Student: How can an antibody grip a surface that sets acidic side chains, which prefer water, beside exposed nonpolar ones? This site belongs to a bacterial DUF2442 domain-containing protein.

Target: MIVPKIKTAVVADQNTLVITFDNGEVKQYNISRLLTNEVFSPLKNQAFFKNVKVEPGGYAVYWNDMIDISEYELWKNGISDNSLNA

Starting antibody Fv: VH: EVQLVQSGAEVKKPGASVKVSCKASGYTLTNDTFHWVRQAPGQGLEWIGGILPLADFTYYRRKFQGRVTMTADTSTSTVYMELSSLRSEDTAVYYCARSDFGSSELIRALVYWGQGTLVTVSS VL: DVQVTQSPSSLSASVGDRVTITCRSSQSLLYSNGRNRLSWYLHKPGKAPQLLIYDASNRASGVPDRFSGSGSGTDFTLTISSLQPEDFATYYCLQSLSLPRTFGQGTKVEIK

A model of the two together, with the target as the first chain:
């Protein structure tokens, strides 16, 4: 199965990423469940969370050398909104 | 150009504390994590922990938990590592290091290193 | 904690020799993006460590092309194709998949 690559990533609200994939799909991803993991706790800081970047090639979003989320996780556990495709 | 400049060598007695500074000149503290690594005489490199200054986040190797404190002063672009209850086996060269956040891709490795700070613990 | 173990602990070699150093991890270092979270460093007494290889196989800026990294998952190799006088040093691998970060014990490359 081919998982599409990340094209863009933006922060929509306190805990939400909006991810556009290279196949045109748009998904929202809530980071709340990650925040119980100590490694992801810095994402509670809004200035830090907003600085998300897309890794060249679209294989992950990242914030630094310790904190990233793979395209597979964003695709698998992201939520589609079909009205965004209209 | 990024340079990490550390404070000078220290001689301490057992039971004392030491605080080593690492100034990141030519660089504004951002999302990067600063790492501390040491090498005792005749030993390999040992990762101590890291600090993410902008999010007030620290992570210490369990061996150092309770004896190490890492802090940062973002106005001076300086990070600090304090090690307390010093023992003779803490004699080592202490390095600060960080990744390269500003390139076209993140390098998940210790790219920039300070010159090292020798800490000698002797009675 | 993820452990990494280097082999050999030391070796003697002459200028011009091909040198191979291995690093084995207790867990796979392959991340879901197809990259391995392993880096290699050179360290000489009195100097700061120097990054040679990141993501298992990518040479850092300014590193001569006689240095190459290979491997995936749990088994990794640093190769020096033709040893130069300045390459006599101790070499370390570092895993960056998880916290705490862990170094291999080092491989000292000595003049024969």
């Amino acid at each position: 199965m081919i998982v599409p690559k990340i094209k863009t990533a933006v922060v929509a609200d306190q805990n939400t990423l909006v991810i556009t994939f290279d196949n045109g799909e748009v998904k929202q991803y809530n980071i709340s469940r990650l925040l119980t993991n100590e490694v992801f706790s810095p994402l509670k800081n809004q200035a830090f969370f907003k600085n998300v970047k897309v890794e060249p090639g679209g294989y992950a979003v990242y914030w630094n050398d310790m904190i990233d989320i793979s395209e597979y996780e964003l695709w698998k556990n992201g939520i589609s909104d079909n009205s965004l495709n209209a | 150009e990024v340079q990490l400049v550390q404070s000078g060598a220290e001689v301490k007695k057992p039971g004392a504390s030491v605080k080593v500074s690492c100034k990141a000149s030519g660089y504004t503290l951002t999302n990067d994590t600063f790492h501390w690594v040491r090498q005792a005489p005749g030993q390999g490199l040992e990762w101590i922990g890291g600090i993410l200054p902008l999010a007030d986040f620290t992570y210490y190797r369990r061996k150092f938990q309770g004896r190490v404190t890492m802090t940062a002063d973002t106005s001076t672009s300086t990070v600090y590592m304090e090690l307390s209850s010093l023992r003779s086996e803490d004699t080592a060269v202490y390095y600060c290091a960080r990744s390269d956040f500003g390139s076209s891709e993140l390098i998940r490795a210790l790219v920039y290193w300070g010159q090292g700070t020798l800490v000698t613990v002797s009675s | 904690d993820v452990q990494v173990t280097q082999s050999p602990s030391s070796l003697s070699a002459s200028v011009g020799d091909r040198v191979t150093i291995t690093c084995r991890s207790s867990q796979s270092l392959l991340y879901s993006n197809g990259r391995n979270r392993l880096s290699w460093y050179l360290h000489k007494p009195g100097k700061a460590p120097q990054l040679l290889i990141y993501d298992a196989s990518n040479r850092a800026s300014g590193v001569p092309d006689r240095f190459s990294g290979s491997g995936s998952g749990t088994d990794f190799t640093l190769t020096i194709s033709s040893l130069q006088p300045e390459d006599f040093a101790t070499y370390y691998c570092l895993q960056s998949l998880s916290l705490p970060r862990t170094f291999g014990q080092g491989t000292k490359v000595e003049i024969k």

Tutor: All structures here are computed, and every verdict on binding is a prediction from a modelled interface, with nothing measured. Numbering is sequential along each chain. Antibody residues carry HC or LC, for heavy or light chain; unmarked residues are the target's. Each variant is built on the template, the best design so far.

Student: What about LC p.Tyr31Trp with LC p.Arg35Pro?

Tutor: The tyrosine hydrogen-bonds to Asp68; the arginine has no steady partner. Predicted affinity is about unchanged, so the template stays. Tryptophan lies against Ala60, Asp68, Ile69 and Ser70, and proline against Tyr59. Broader packing may offset lost hydrogen bonds.

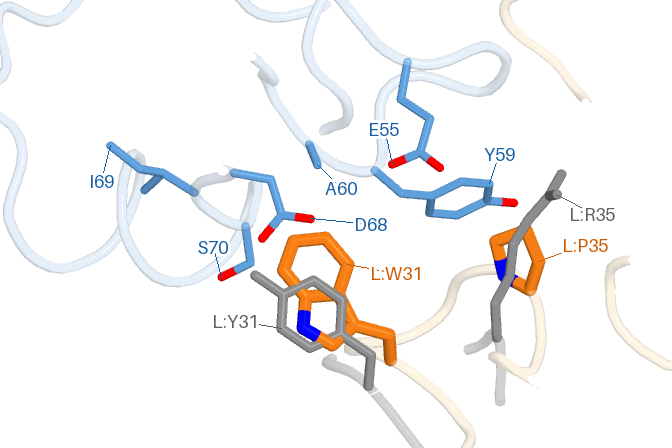
LC p.Tyr31Trp and LC p.Arg35Pro near Tyr59 and Asp68, with old side chains gray, new ones orange and target residues blue. Here and below, any dashes link polar atoms that lie close in one sampled model; some don't hold up in repeat predictions, and the text doesn't count them.

Student: And HC p.Phe57Leu with LC p.Arg37Ile?

Tutor: The phenylalanine rests on Glu38 and Pro42, and the arginine forms a salt bridge with Asp68. Predicted affinity falls. No reliable pose emerges, so losing the ring or the charge is only a plausible cause.

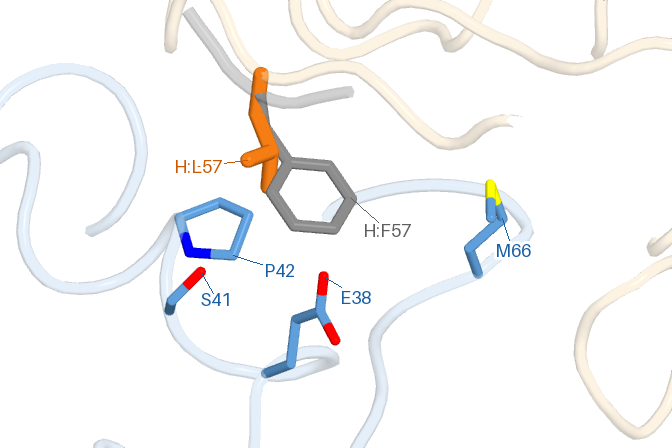
HC p.Phe57Leu near Glu38 and Pro42.

Student: What does HC p.Leu52Tyr do?

Tutor: The leucine sits against Pro42 and Phe48. By the model, this variant is less likely to bind. Its placement is uncertain, but tyrosine may be too bulky or polar here.

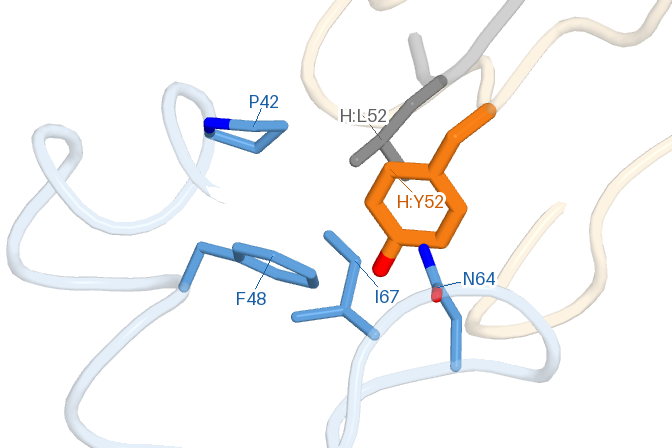
HC p.Leu52Tyr beside Pro42 and Phe48.

Student: How about HC p.His35Phe with HC p.Phe57Gly?

Tutor: Histidine hydrogen-bonds to Asp65, while HC Phe57 covers Glu38 and Pro42. Predicted affinity drops, with no trustworthy pose. Phenylalanine cannot supply that bond and glycine has no side chain, so either swap could be responsible.

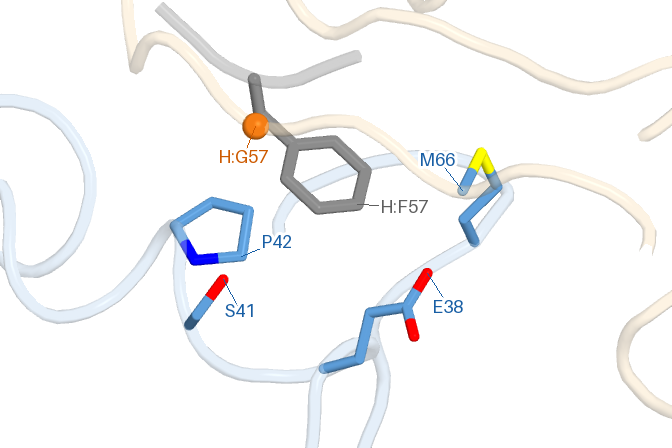
HC p.Phe57Gly near Glu38 and Pro42.

Student: And HC p.Ser99Asp with HC p.Leu106His?

Tutor: Serine touches Asp65, and leucine Tyr62. The model makes binding less likely and cannot place the antibody confidently. Repulsion between the new aspartate and Asp65 is one possibility, though neither swap is isolated.

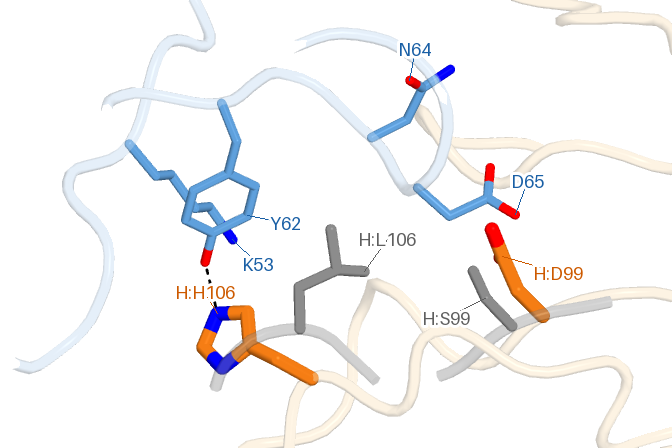
HC p.Ser99Asp and HC p.Leu106His near Tyr62 and Asp65.

Student: What about HC p.Thr33Val with LC p.Asn33Thr?

Tutor: HC Thr33 hydrogen-bonds to Asn64 and Asp65 and touches Met66. LC Asn33 bonds to Glu55 and touches Tyr59. Predicted affinity rises, and this becomes the template. Valine packs against Asn64 and Met66, while the new threonine only grazes the target. LC Tyr31 shifts its hydrogen bond from Asp68 to Glu55. Valine resembles threonine in shape but is nonpolar, which may suit Met66, although the pair shares the credit.

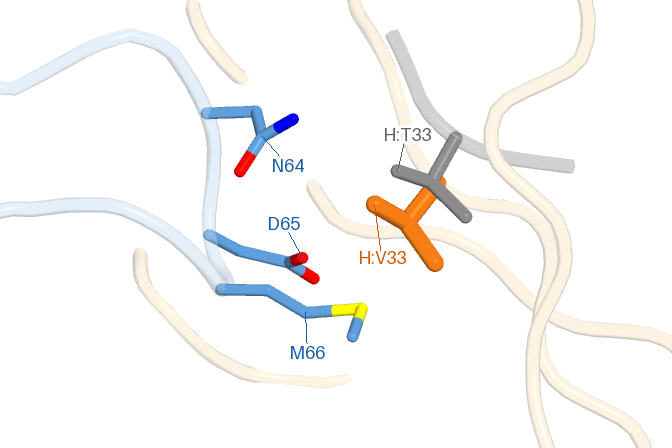
HC p.Thr33Val beside Asn64, Asp65 and Met66.

Student: And HC p.Val33Lys with LC p.Arg35Ile?

Tutor: Valine touches Asn64 and Met66; the arginine now pairs with Glu55 and rests on Tyr59. Predicted affinity falls sharply. Lysine keeps only Met66, isoleucine only Tyr59, and HC Asn31 loses its backbone bond to Asn64. Crowding by lysine and the missing salt bridge may both contribute.

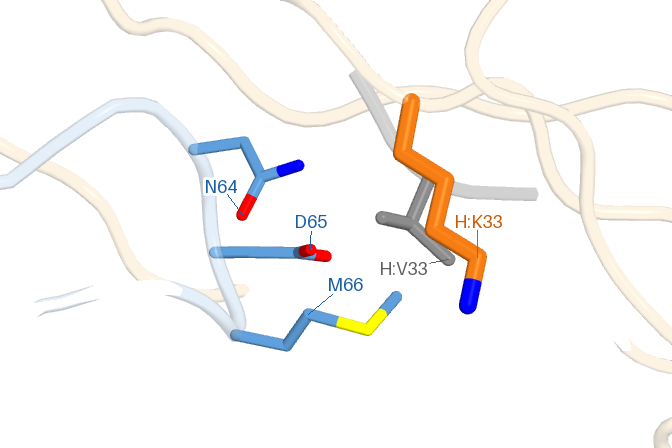
HC p.Val33Lys beside Asn64, Asp65 and Met66.

Student: What of HC p.Phe101Tyr, LC p.Thr33Asn and LC p.Ser98Thr together?

Tutor: Phenylalanine contacts Tyr62, Asn64 and Asp65, threonine brushes Lys5, Tyr59 and Glu71, and serine has no stable contact. Predicted affinity holds roughly level. Tyrosine bonds to the Asn51 backbone, asparagine meets Tyr59, and LC Thr98 stays unengaged. Contacts lost at Glu55 may cancel the gains.

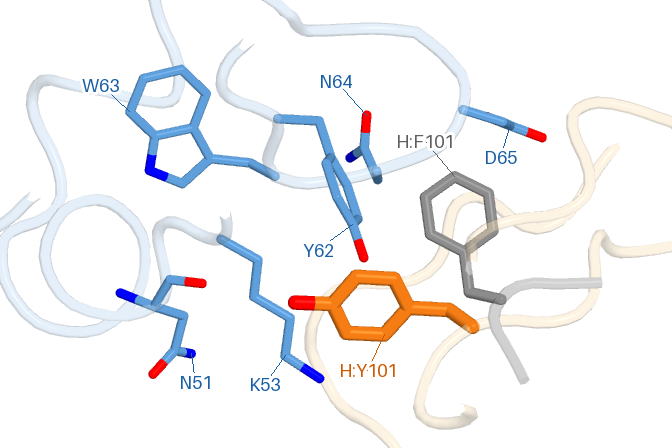
HC p.Phe101Tyr near Asn51, Tyr62 and Asn64.

Student: And HC p.Asn31Gly, HC p.Val33Thr and LC p.Arg35Ile?

Tutor: Asparagine touches Phe48 and makes a backbone bond to Asn64. Valine meets Asn64 and Met66, and arginine Glu55 and Tyr59. This variant is less likely to bind, by the model. Threonine regains its hydrogen bonds, but glycine merely skims Asn64 and isoleucine keeps only Tyr59. The restored bonds apparently cannot cover the losses.

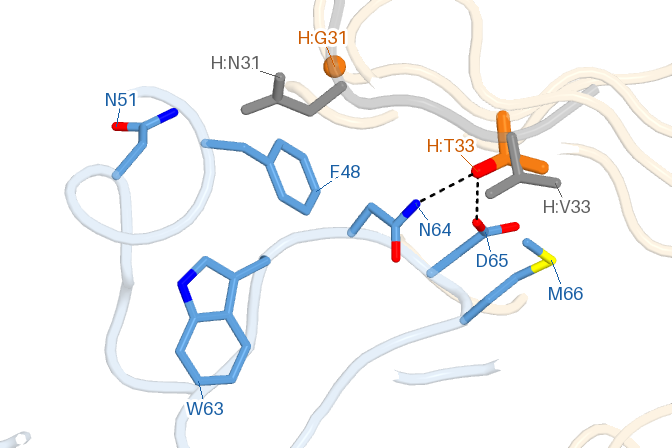
HC p.Asn31Gly and HC p.Val33Thr near Phe48, Asn64 and Met66.

Student: What does HC p.Phe101His do?

Tutor: The original ring contacts Tyr62, Asn64 and Asp65. Predicted affinity hardly moves. Histidine keeps just Asn64, suggesting that the other contacts add little.

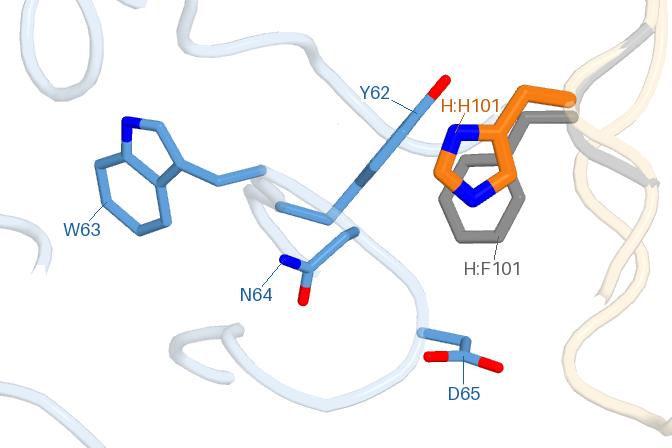
HC p.Phe101His near Tyr62 and Asn64.

Student: And LC p.Arg35Ser?

Tutor: The arginine engages Glu55 and Tyr59. The model finds binding about as likely. Serine makes no lasting contact, so this salt bridge looks dispensable, perhaps offset by new HC Asn31 hydrogen bonds. That shifts suspicion toward the HC swaps that accompany LC p.Arg35Ile, though isoleucine need not behave like serine.

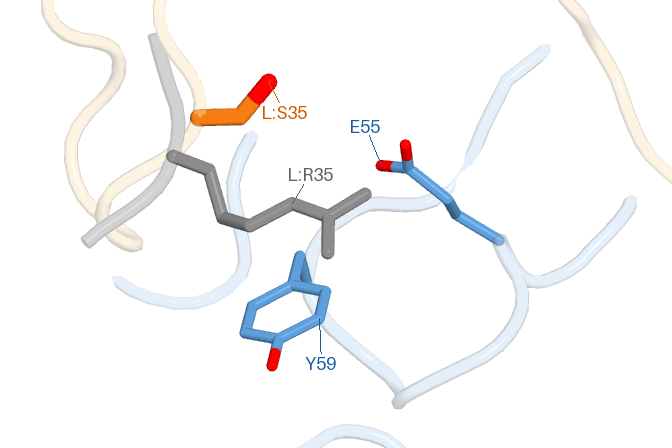
LC p.Arg35Ser near Glu55 and Tyr59.

Student: How about HC p.Leu52Gln?

Tutor: Leucine lies on Pro42 and Phe48. Here predicted affinity falls. Glutamine keeps Phe48 and hydrogen-bonds to Asn64, but leaves Pro42, and HC Asn31 loses its own bond to Asn64. Together with the tyrosine result, this suggests that the spot prefers a medium-sized nonpolar side chain.

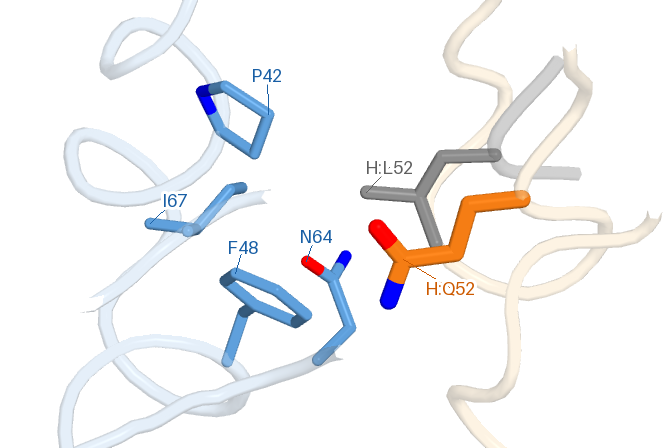
HC p.Leu52Gln near Pro42, Phe48 and Asn64.

Student: And HC p.Thr58Ser?

Tutor: Threonine only brushes Glu38. Predicted affinity is much the same. Serine brushes it too, so the missing methyl probably does little.

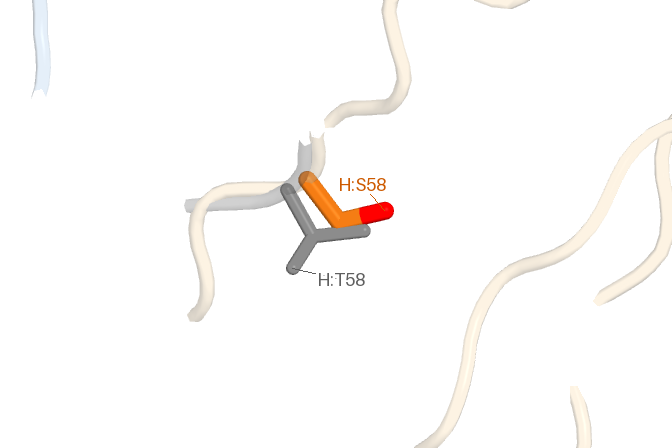
HC p.Thr58Ser, with no target residue close enough to draw.

Student: What about LC p.Thr33Asn alone?

Tutor: Threonine skims Lys5, Tyr59 and Glu71. Predicted affinity stays about level, and the template keeps threonine. Asparagine recovers its contacts with Glu55 and Tyr59. Since this reversal is neutral, HC Val33 probably accounts for the earlier paired gain.

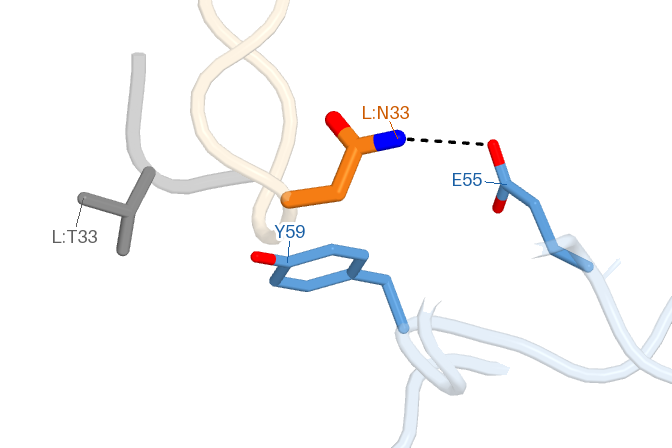
LC p.Thr33Asn near Glu55 and Tyr59, with the old binder laid onto the new pose.

Student: And HC p.Ala55Val?

Tutor: Alanine touches Pro42. By the model, the variant is more likely to bind, and it becomes the template. Valine keeps Pro42 and also reaches Asn45 and Phe48, so its extra methyl groups probably fill space over this largely nonpolar patch.

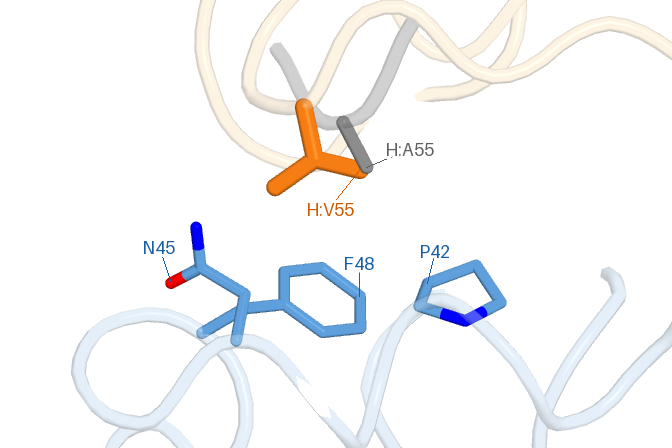
HC p.Ala55Val beside Pro42, Asn45 and Phe48.

Student: What of HC p.Leu54Ile, HC p.Phe101Ile and HC p.Leu110Phe?

Tutor: HC Leu54 grazes Phe48, HC Phe101 contacts Tyr62, Asn64 and Asp65, and HC Leu110 has no steady target partner. Predicted affinity rises, and all three swaps enter the template. HC Ile54 settles against Phe48, HC Ile101 keeps only Asn64, and HC Phe110 remains unengaged. Closer packing on Phe48 is a plausible reason, but no swap is isolated.

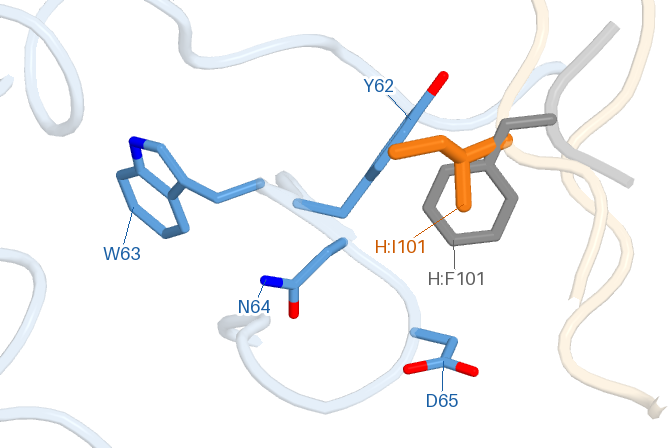
HC p.Phe101Ile near Tyr62 and Asn64.

Student: And HC p.Phe57Met with LC p.Ser32Met?

Tutor: The ring now covers Glu38, Pro42 and Met66; serine touches Tyr59 and hydrogen-bonds to Glu71. The model makes binding far less likely. HC Met57 loses Met66, and LC Met32 trades both partners for Ser70. Flexible methionine may be a poor substitute for a flat ring, a small hydroxyl, or both.

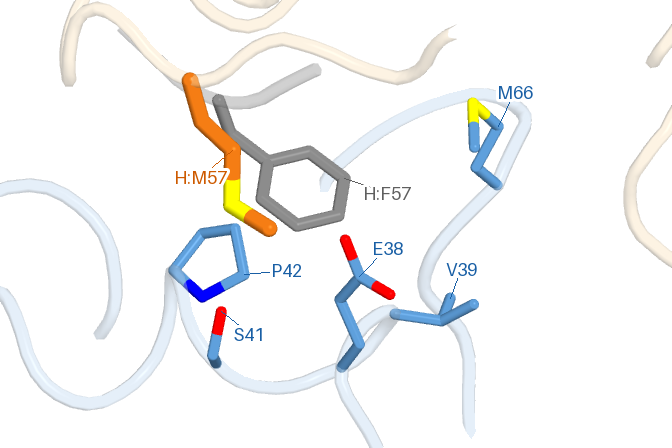
HC p.Phe57Met near Glu38, Pro42 and Met66.

Student: How about HC p.Arg108Leu, LC p.Tyr31Asn and LC p.Arg35Lys?

Tutor: HC Arg108 forms salt bridges with Glu55 and Asp68 and touches Asp65. The tyrosine bonds to Glu55, and LC Arg35 engages Glu55 and Tyr59. Predicted affinity falls steeply. Leucine keeps only Asp65, asparagine loses steady contact, and lysine still pairs with Glu55. Stripping partners from the acidic cluster is the likely cost, though it cannot be pinned on one swap.

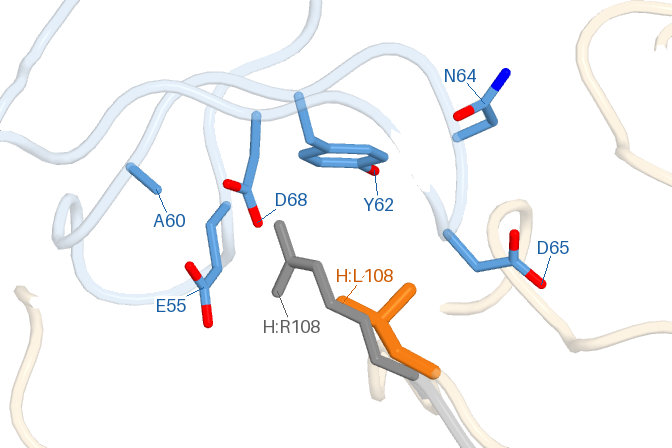
HC p.Arg108Leu near Glu55, Asp65 and Asp68.

Student: Which design comes out best?

Tutor: The template carrying HC p.Thr33Val, HC p.Leu54Ile, HC p.Ala55Val, HC p.Phe101Ile, HC p.Leu110Phe and LC p.Asn33Thr. Its predicted affinity is far above the start's, and its interface is confidently modelled.

Final sequence: VH: EVQLVQSGAEVKKPGASVKVSCKASGYTLTNDVFHWVRQAPGQGLEWIGGILPIVDFTYYRRKFQGRVTMTADTSTSTVYMELSSLRSEDTAVYYCARSDIGSSELIRAFVYWGQGTLVTVSS VL: DVQVTQSPSSLSASVGDRVTITCRSSQSLLYSTGRNRLSWYLHKPGKAPQLLIYDASNRASGVPDRFSGSGSGTDFTLTISSLQPEDFATYYCLQSLSLPRTFGQGTKVEIK

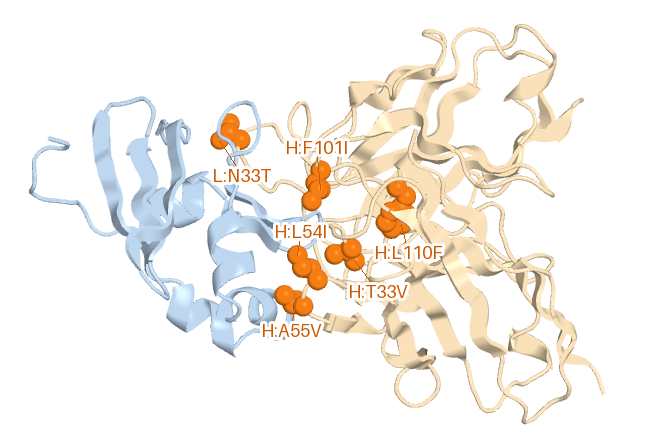
The final complex, with the target pale blue, the binder pale orange and side chains that differ from the start as orange spheres.

Student: So what does this target want from a binder?

Tutor: The predictions favor aliphatic side chains over Pro42 and Phe48, supplied by HC Leu52, HC Ile54 and HC Val55, and probably valine at HC 33 beside Met66. They also favor keeping the HC Phe57 ring and partners for the acids: HC Arg108 for Glu55 and Asp68, LC Arg37 for Asp68, and HC His35 for Asp65. The evidence for these last four, as for HC Ile54, comes only from combined swaps.

HC 58, HC 101, LC 33 and LC 35 tolerate some change. The predictions argue against bulky or polar residues at HC 52 and, less directly, against lysine at HC 33, an acid facing Asp65, or nonpolar replacements for the arginines at Asp68.